The binder covers a surface of loops and short helices on a fucolectin tachylectin-4 pentraxin-1 domain-containing protein from Pelobatoidea. The surface combines aliphatic side chains and histidines with a cluster of charged residues.

Target sequence: MVNMKLLIGLTVLGFLSLTYCCEDPAQGAINLAQNGAATQSSDVHPILGTASKAIDRNNQTNYHIGSCTHTKLEDNPWWKLDLLKSYRITQVIITNREDCCKERLQGAEIRVGDSPNVRDNPICATIMDVSSGARIPLCCKGMEGRYVGVFIPAPSSIVTLCEVEVYGQKIEPGPRVCW

Starting binder, a helical minibinder of 94 residues: GKSGEEIVEEIKEIIEETFRRHEEEGISLEKVKELVVKELEKRIELLKDRLPEADYMLILLHATVNANPGGNAKMLKEDLESLAKYIEEVVKRQ

Computed backbone of the complex, before any changes:
């Protein structure tokens, strides 16, 4: 018979790890996106839907108010945030549009890493459920990266983002192991 | 003249009829884009003095954007129907 104490211990550790990664930001936590620079694969219009709309602290969810980004209809569209340096990313929160078209963001990959080509960075999370509200918190599990990307690896797609928030910590040098 | 509500209903009718012609009569998507831009701009212009200038300008810009090339019919219709709903909300607030 398998050791029951060992099975219980593994289950508890796994549960605690998942809960920790997906906790709400601490009160007063700093949104790292606020000082970053955003670009996207294409702009549907020179004025409407520009990439910086996702980091302008306006999270209104009706695209027609002018608060959201919008790529052209294209294959493999993306939105990219340059945090200007590498951070340990714990959570990314995506605010989707609510006026229509919520499903357009289904399957979008959140990618975190140090490549300026966001499709080359590892996936931190994938947006699986767009039906439970516009605000979609995603656990990035402490992945380190300078760039946060929202990438749809599919033909004939649109990226529309009303806000992107990024939470995490500076990467601190120092002894990892002492005695 | 027409009330704001009557103008909104005309906008909804233009969208519904133009896409019905695409689906049932086979008019091309390019023709749909041409008709929608032309007929929606006419009605949106009637709202110019009835809406806050910022709202009017955004609505007019969105009508132009929603007719951009390369869209598919489903996505274009979705965006236009959402725009019509937004226009209705703005008109009701006046």
């Amino acid at each position: 018979m398998v050791n029951m104490k060992l099975l219980i211990g593994l289950t508890v550790l796994g549960f605690l790890s998942l809960t920790y990664c997906c906790e709400d930001p601490a009160q007063g936590a700093i949104n790292l996106a606020q000082n970053g620079a955003a670009t996207q694969s294409s702009d549907v219009h020179p004025i409407l839907g520009t990439a910086s709309k996702a980091i302008d602290r306006n999270n209104q969810t009706n695209y027609h108010i002018g608060s959201c980004t919008h790529t052209k209809l294209e294959d493999n569209p993306w939105w990219k945030l340059d945090l200007l340096k590498s951070y340990r990313i714990t959570q990314v929160i995506i605010t989707n549009r609510e006026d229509c078209c919520k499903e357009r963001l289904q399957g979008a990959e959140i990618r975190v890493g140090d490549s300026p080509n966001v499709r080359d960075n590892p996936i931190c999370a994938t947006i699986m459920d767009v039906s439970s509200g516009a605000r979609i918190p995603l656990c990035c599990k402490g992945m380190e990266g300078r760039y946060v990307g929202v990438f749809i690896p599919a033909p004939s797609s649109i990226v529309t983002l009303c806000e992107v928030e990024v939470y995490g910590q500076k990467i601190e040098p120092g002894p990892r192991v002492c005695w | 003249g027409k009330s704001g509500e009557e103008i909104v209903e005309e906008i909804k009718e233009i969208i519904e009829e133009t896409f019905r012609r695409h689906e049932e009569e086979g008019i091309s998507l390019e023709k749909v884009k041409e008709l929608v831009v032309k007929e929606l701009e006419k009605r949106i212009e009637l709202l110019k003095d009835r809406l806050p200038e910022a709202d009017y300008m955004l609505i007019l810009l969105h009508a132009t954007v929603n007719a951009n090339p390369g869209g598919n019919a489903k996505m274009l219709k979705e965006d236009l129907e959402s725009l019509a709903k937004y226009i209705e909300e703005v008109v009701k607030r006046q």

All structures and binding effects here are computed predictions, and none is an experimental measurement. At the start, binder helix 3 lies against the target's His45, Leu48, His64 and Ile65, while helix 4 runs past its Leu73, Arg97, Asp99 and Arg104. Each trial alters the running best and is compared with it.

## Trial 1: L58V

L58V is predicted to be harmful. Leu58, in binder helix 3, rests against the target's Ile65, and valine keeps that contact. Its shorter reach may make for a looser fit, but the contacts alone do not explain the loss.

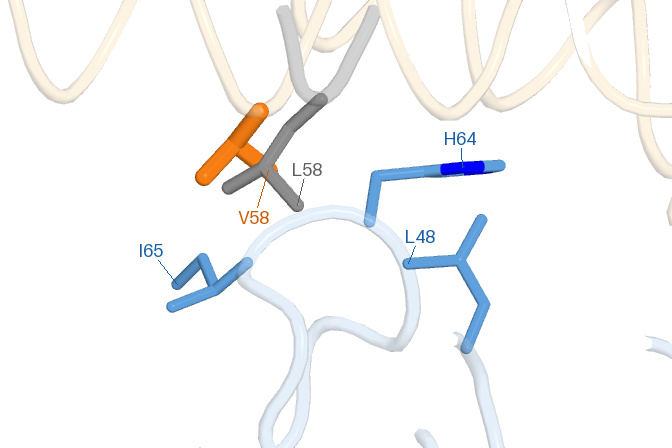
L58V near the target's Leu48, His64 and Ile65, with the old side chain gray, the new one orange and target residues blue. These views use one predicted model apiece and draw its polar contacts as dashes; only those that persist from model to model count as bonds in the text.

## Trial 2: G70A

G70A is predicted to be harmless, though it brings no gain. This binder loop position only grazes the target's Leu73, with or without the added methyl group. Glycine stays.

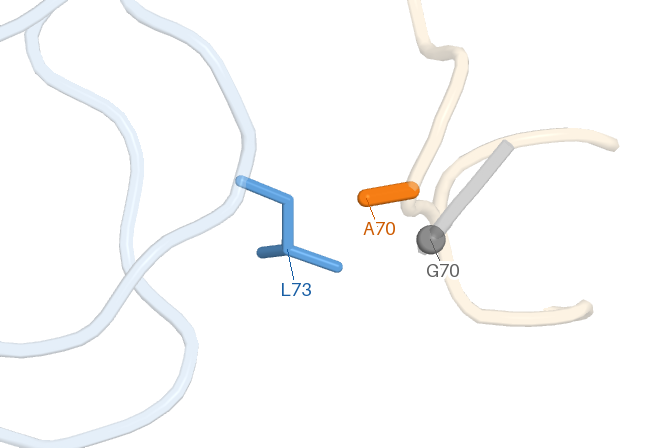
G70A beside the target's Leu73.

## Trial 3: N72D+M75V+E78R

For N72D+M75V+E78R, the predicted effect is strongly negative. In the binder loop, Asp72 settles against the target's Leu73. In helix 4, Val75 still touches Leu73 but loses methionine's packing and backbone hydrogen bond with the target's Arg104.

The charge reversal at binder position 78 trades a salt bridge to Arg104 for one to the target's Glu103, leaving two arginines close together. The binder's Ser82 also loses its hydrogen bond to the backbone of target Asp99. A weaker hold on Arg104 is a plausible cause, but no single substitution can be blamed.

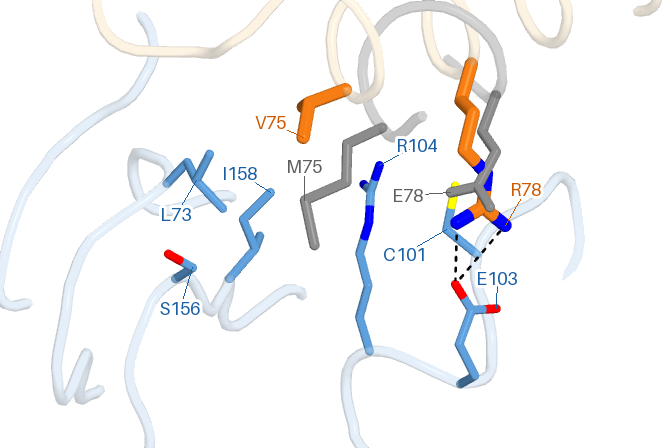
E78R and M75V with the target's Leu73, Cys101, Glu103 and Arg104.

## Trial 4: E78I+D79E+E89P

E78I+D79E+E89P is predicted to be very harmful, and the binder no longer has a reliable placement. All three sit in helix 4. Isoleucine removes the charge that paired with the target's Arg104, and glutamate lengthens an acid that bridged to its Arg97 and Arg104. Proline, at a position that only brushed target Asn62, may disrupt the helix. Any of these could contribute.

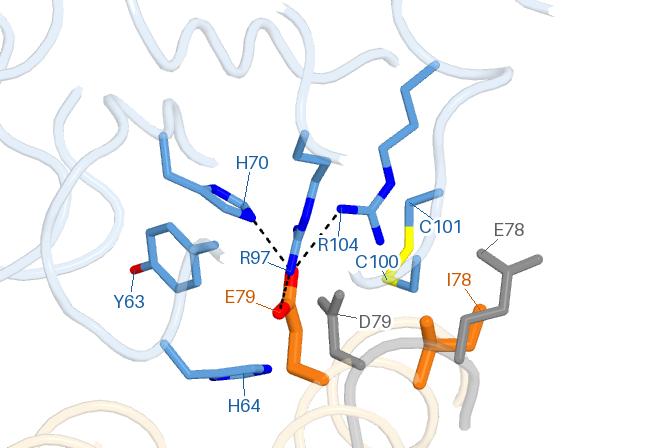
D79E and E78I near the target's Arg97, Cys101 and Arg104.

## Trial 5: S82L

S82L has a strongly negative predicted effect. Ser82, in binder helix 4, hydrogen-bonds to the target's His64 and Asp99 and sits against its Cys100. With leucine, the docking becomes uncertain. The site probably needs a small polar group, and leucine is both bulkier and unable to make those bonds.

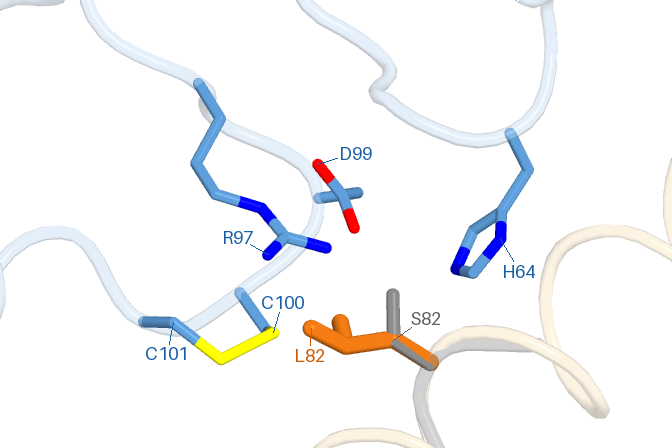
S82L, laid onto the earlier design's pose, among the target's His64, Asp99 and Cys100.

## Trial 6: E78K

On its own, E78K is predicted to be harmful. The binder's Glu78 forms a salt bridge with the target's Arg104 and touches Cys101, despite the nearby negative charge of Glu103. Lysine pairs with Glu103 and gives up the other contacts. As in trial 3, Arg104 appears to be the more valuable partner.

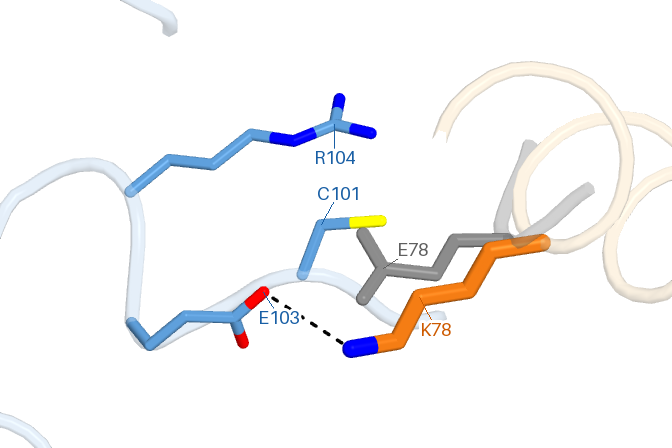
E78K with the target's Cys101, Glu103 and Arg104.

## Trial 7: Y86E

Y86E is predicted to be helpful. In binder helix 4, Tyr86 lay against the target's His64 and Ile65. Glutamate keeps His64, releases Ile65 and gains a hydrogen bond to target Asn62, whose amide suits a carboxylate partner.

The whole binder also shifts. Its Tyr56 now meets the target's Leu48 and hydrogen-bonds to the His64 backbone, and its Ile59 reaches target His45. Meanwhile, binder Leu61 and His62 leave Leu48, and His62 also leaves target Tyr63. The gain may owe as much to this reseating as to the glutamate's own bond. This design becomes the running best.

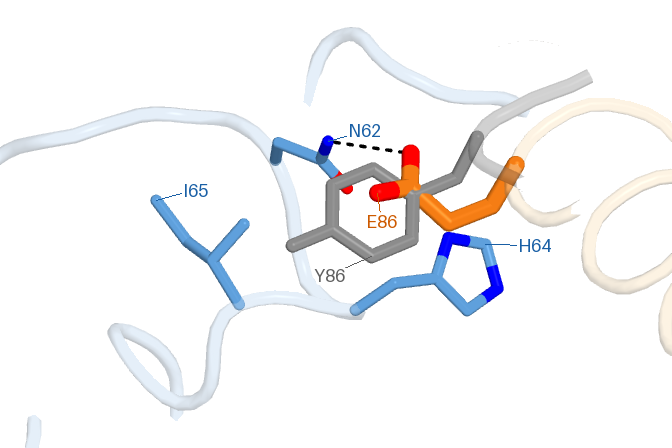
Y86E beside the target's Asn62, His64 and Ile65.

## Trial 8: N72R+S82N+E86V

The predicted effect of N72R+S82N+E86V is strongly negative, with no dependable binding arrangement. Arginine adds bulk and charge beside the target's Leu73, asparagine enlarges the serine that bonded to its Asp99, and valine cannot hydrogen-bond to its Asn62. Crowding at binder position 82 would fit trial 5, but it is not isolated here.

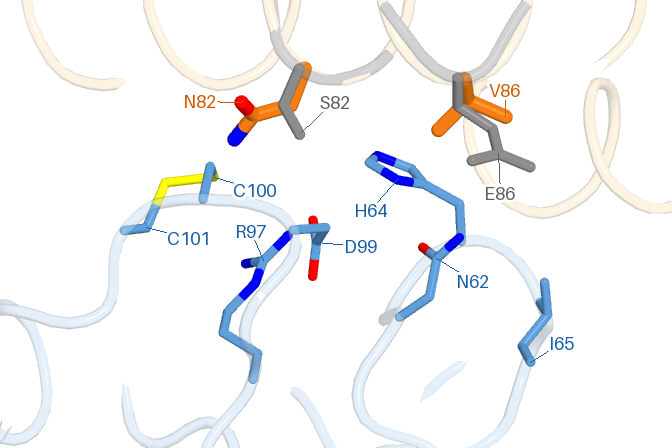
S82N and E86V, laid onto the earlier design's pose, near the target's Asn62, His64, Asp99 and Cys100.

## Trial 9: M75F

M75F is predicted to be very harmful. Like methionine, phenylalanine in binder helix 4 contacts the target's Leu73, Arg104 and Ile158, and the backbone hydrogen bond to Arg104 survives.

The binder moves, however. Its Tyr56 and Ile59 lose the contacts gained in trial 7, while Leu58, Leu61 and His62 resume starting contacts with target Ile65 and Leu48. In this background, the rigid ring seems to disturb the seating of helix 3.

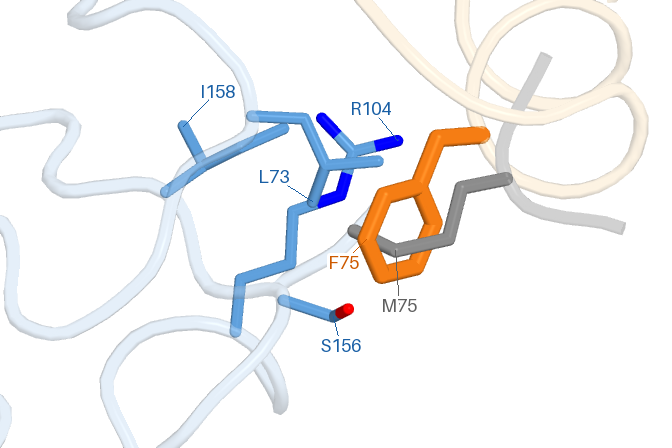
M75F with the target's Leu73, Arg104 and Ile158.

## Trial 10: A67K

For A67K, the predicted effect is severely negative. Ala67, in binder helix 3, nestles against the target's Val44 and shares a backbone-to-backbone hydrogen bond with its Leu73. Such a close approach probably leaves no room for lysine, and the variant cannot be placed with confidence.

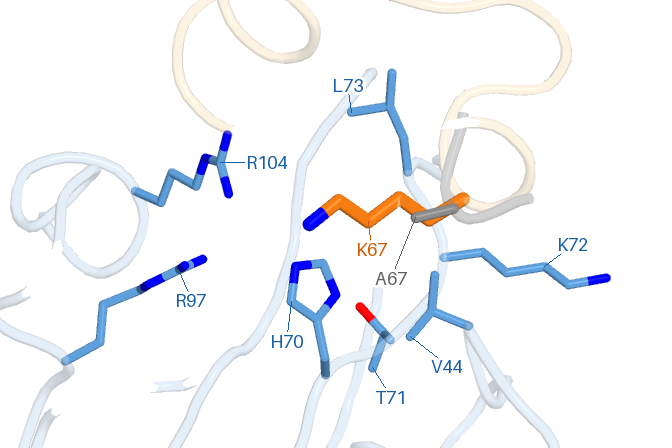
A67K near the target's Val44, Lys72 and Leu73.

## Trial 11: L60K

L60K is predicted to be highly harmful. Leu60, in binder helix 3, lies against the target's Leu48 and His64. With lysine, no convincing complex emerges, plausibly because burying a charge in this nonpolar contact is costly.

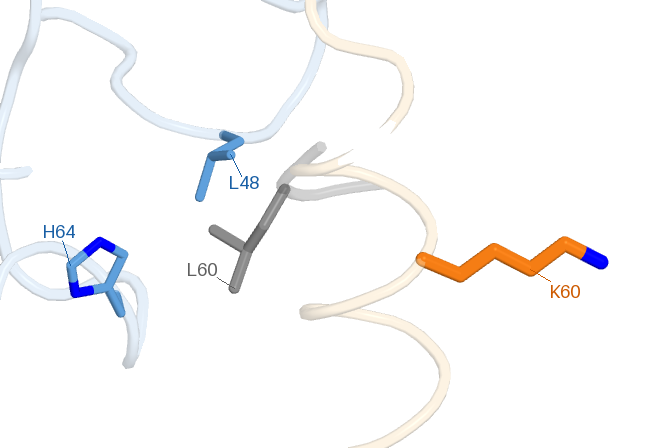
L60K, laid onto the earlier design's pose, beside the target's Leu48 and His64.

## Trial 12: I59M

The predicted effect of I59M is positive. In binder helix 3, isoleucine touched the target's His45. Methionine reaches its Leu48 instead, and the binder's Ala63 takes up contact with His45. A flexible, unbranched side chain may let the helix settle better on this nonpolar patch. Met59 joins Glu86 in the running best.

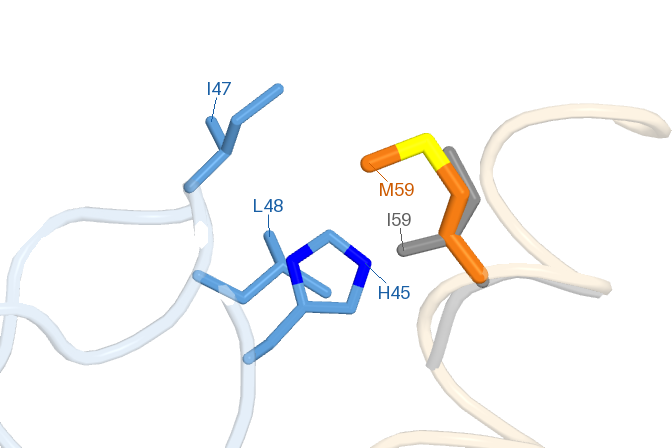
I59M with the target's His45, Ile47 and Leu48.

## Trial 13: E86K

E86K is predicted to be harmful. Lysine still lies against the target's His64 but loses the hydrogen bond to its Asn62. The binder's Tyr56 gains a bond to the backbone of target Ile65, which apparently does not compensate.

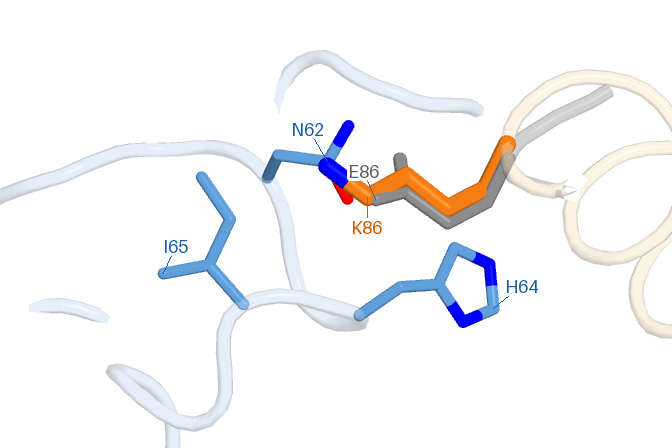
E86K beside the target's Asn62, His64 and Ile65.

## Trial 14: L40F+M75F+E86Y

Together, L40F+M75F+E86Y are predicted to be helpful. Binder position 40, in helix 2, has no lasting target contact before or after. Phe75 keeps methionine's packing with the target's Leu73, Arg104 and Ile158, without the backbone hydrogen bond. Tyr86 rests on target His64 and gives up the bond to Asn62. The binder's Ala63 gains contact with target Val44 and Leu48.

M75F alone was predicted to be very harmful in trial 9, and this trial also undoes the substitution favored in trial 7. Their effects therefore seem to depend on context, which now includes Met59 and Phe40. No one substitution earns the credit, and all three enter the running best.

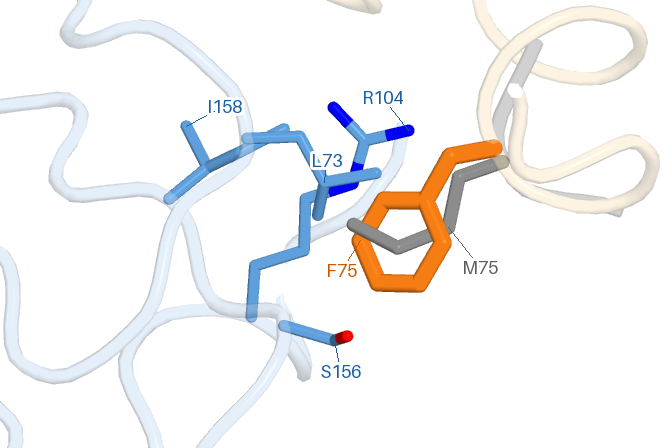
M75F with the target's Leu73, Arg104, Ser156 and Ile158.

## Trial 15: E89D

E89D is predicted to be harmless, with no real change. Glu89, in binder helix 4, only skims the target's Asn62, and the shorter aspartate makes no stable contact. Little seems to be at stake at this edge, and glutamate stays.

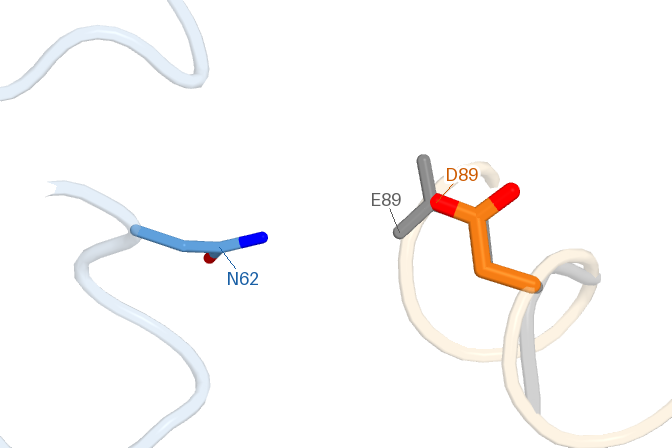
E89D near the target's Asn62.

## Trial 16: A63R

A63R has a strongly negative predicted effect. Arginine in binder helix 3 keeps alanine's contacts with the target's Val44, His45 and Leu48, and adds hydrogen bonds to its Tyr63 and His64. Binder Ser82 also bonds to His64.

However, the binder's Tyr56 loses its packing against His64 and its bond to the target's Gly66 backbone, and binder Met59 leaves target Ile47. The large side chain probably pries neighboring contacts loose, costing more than the new bonds return.

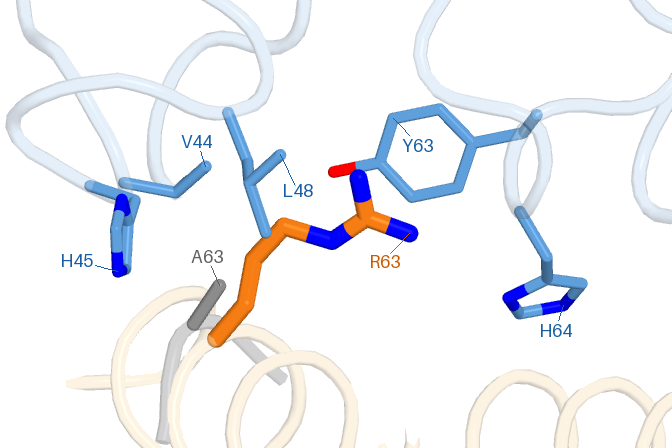
A63R among the target's Val44, His45, Leu48, Tyr63 and His64.

## Trial 17: P69L+N72A+F75M

P69L+N72A+F75M is predicted to be very harmful. In the binder loop, Pro69 lay against the target's Lys72 and Asn72 against its Leu73, whereas both replacements merely graze Leu73. Met75 keeps the ring's partners and restores the backbone bond to target Arg104. Lost loop packing and rigidity may be responsible, but the three effects cannot be separated.

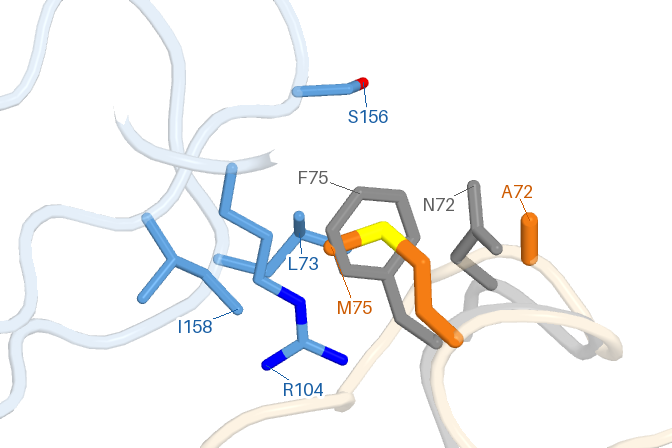
F75M and N72A with the target's Leu73, Arg104 and Ile158.

## The final design

The best design comes from trial 14. It differs from the start by L40F+I59M+M75F, with tyrosine back at position 86. It is predicted to bind far better than the start, and its interface is modelled with confidence.

Final binder: GKSGEEIVEEIKEIIEETFRRHEEEGISLEKVKELVVKEFEKRIELLKDRLPEADYMLMLLHATVNANPGGNAKFLKEDLESLAKYIEEVVKRQ

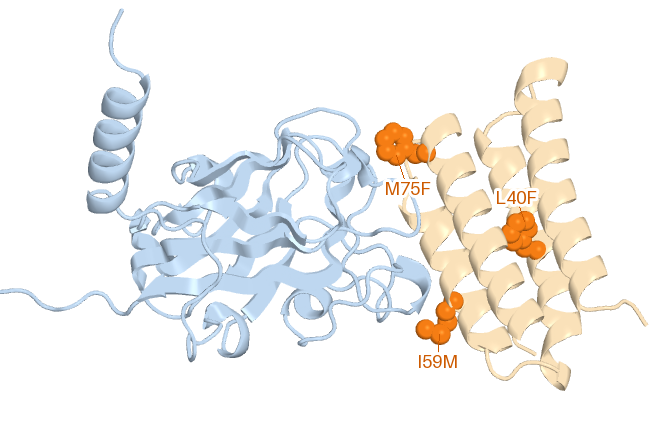
The final complex, with the target pale blue, the binder pale orange and side chains that differ from the start as orange spheres.

## What this target wants

Along binder helix 3, the predictions favor close, mostly nonpolar packing on the target patch from Val44 to Leu48. Methionine suits position 59, leucine 60, and small alanines 63 and 67. Binder Tyr56 and Asn66 add hydrogen bonds to the target backbone, while loop residues Pro69 and Asn72 cover target Lys72 and Leu73.

Along helix 4, they favor acids at 78 and 79 facing the target's Arg104, and serine at 82 beside its Asp99. Position 75 takes a large hydrophobic side chain and position 86 lies against target His64, but the best choice at each appears to depend on the rest of the binder.

The predictions argue against long basic side chains at binder positions 60, 63, 67 and 78, lysine at 86, and added bulk at 82. Conservative substitutions at the peripheral positions 70 and 89 make little predicted difference.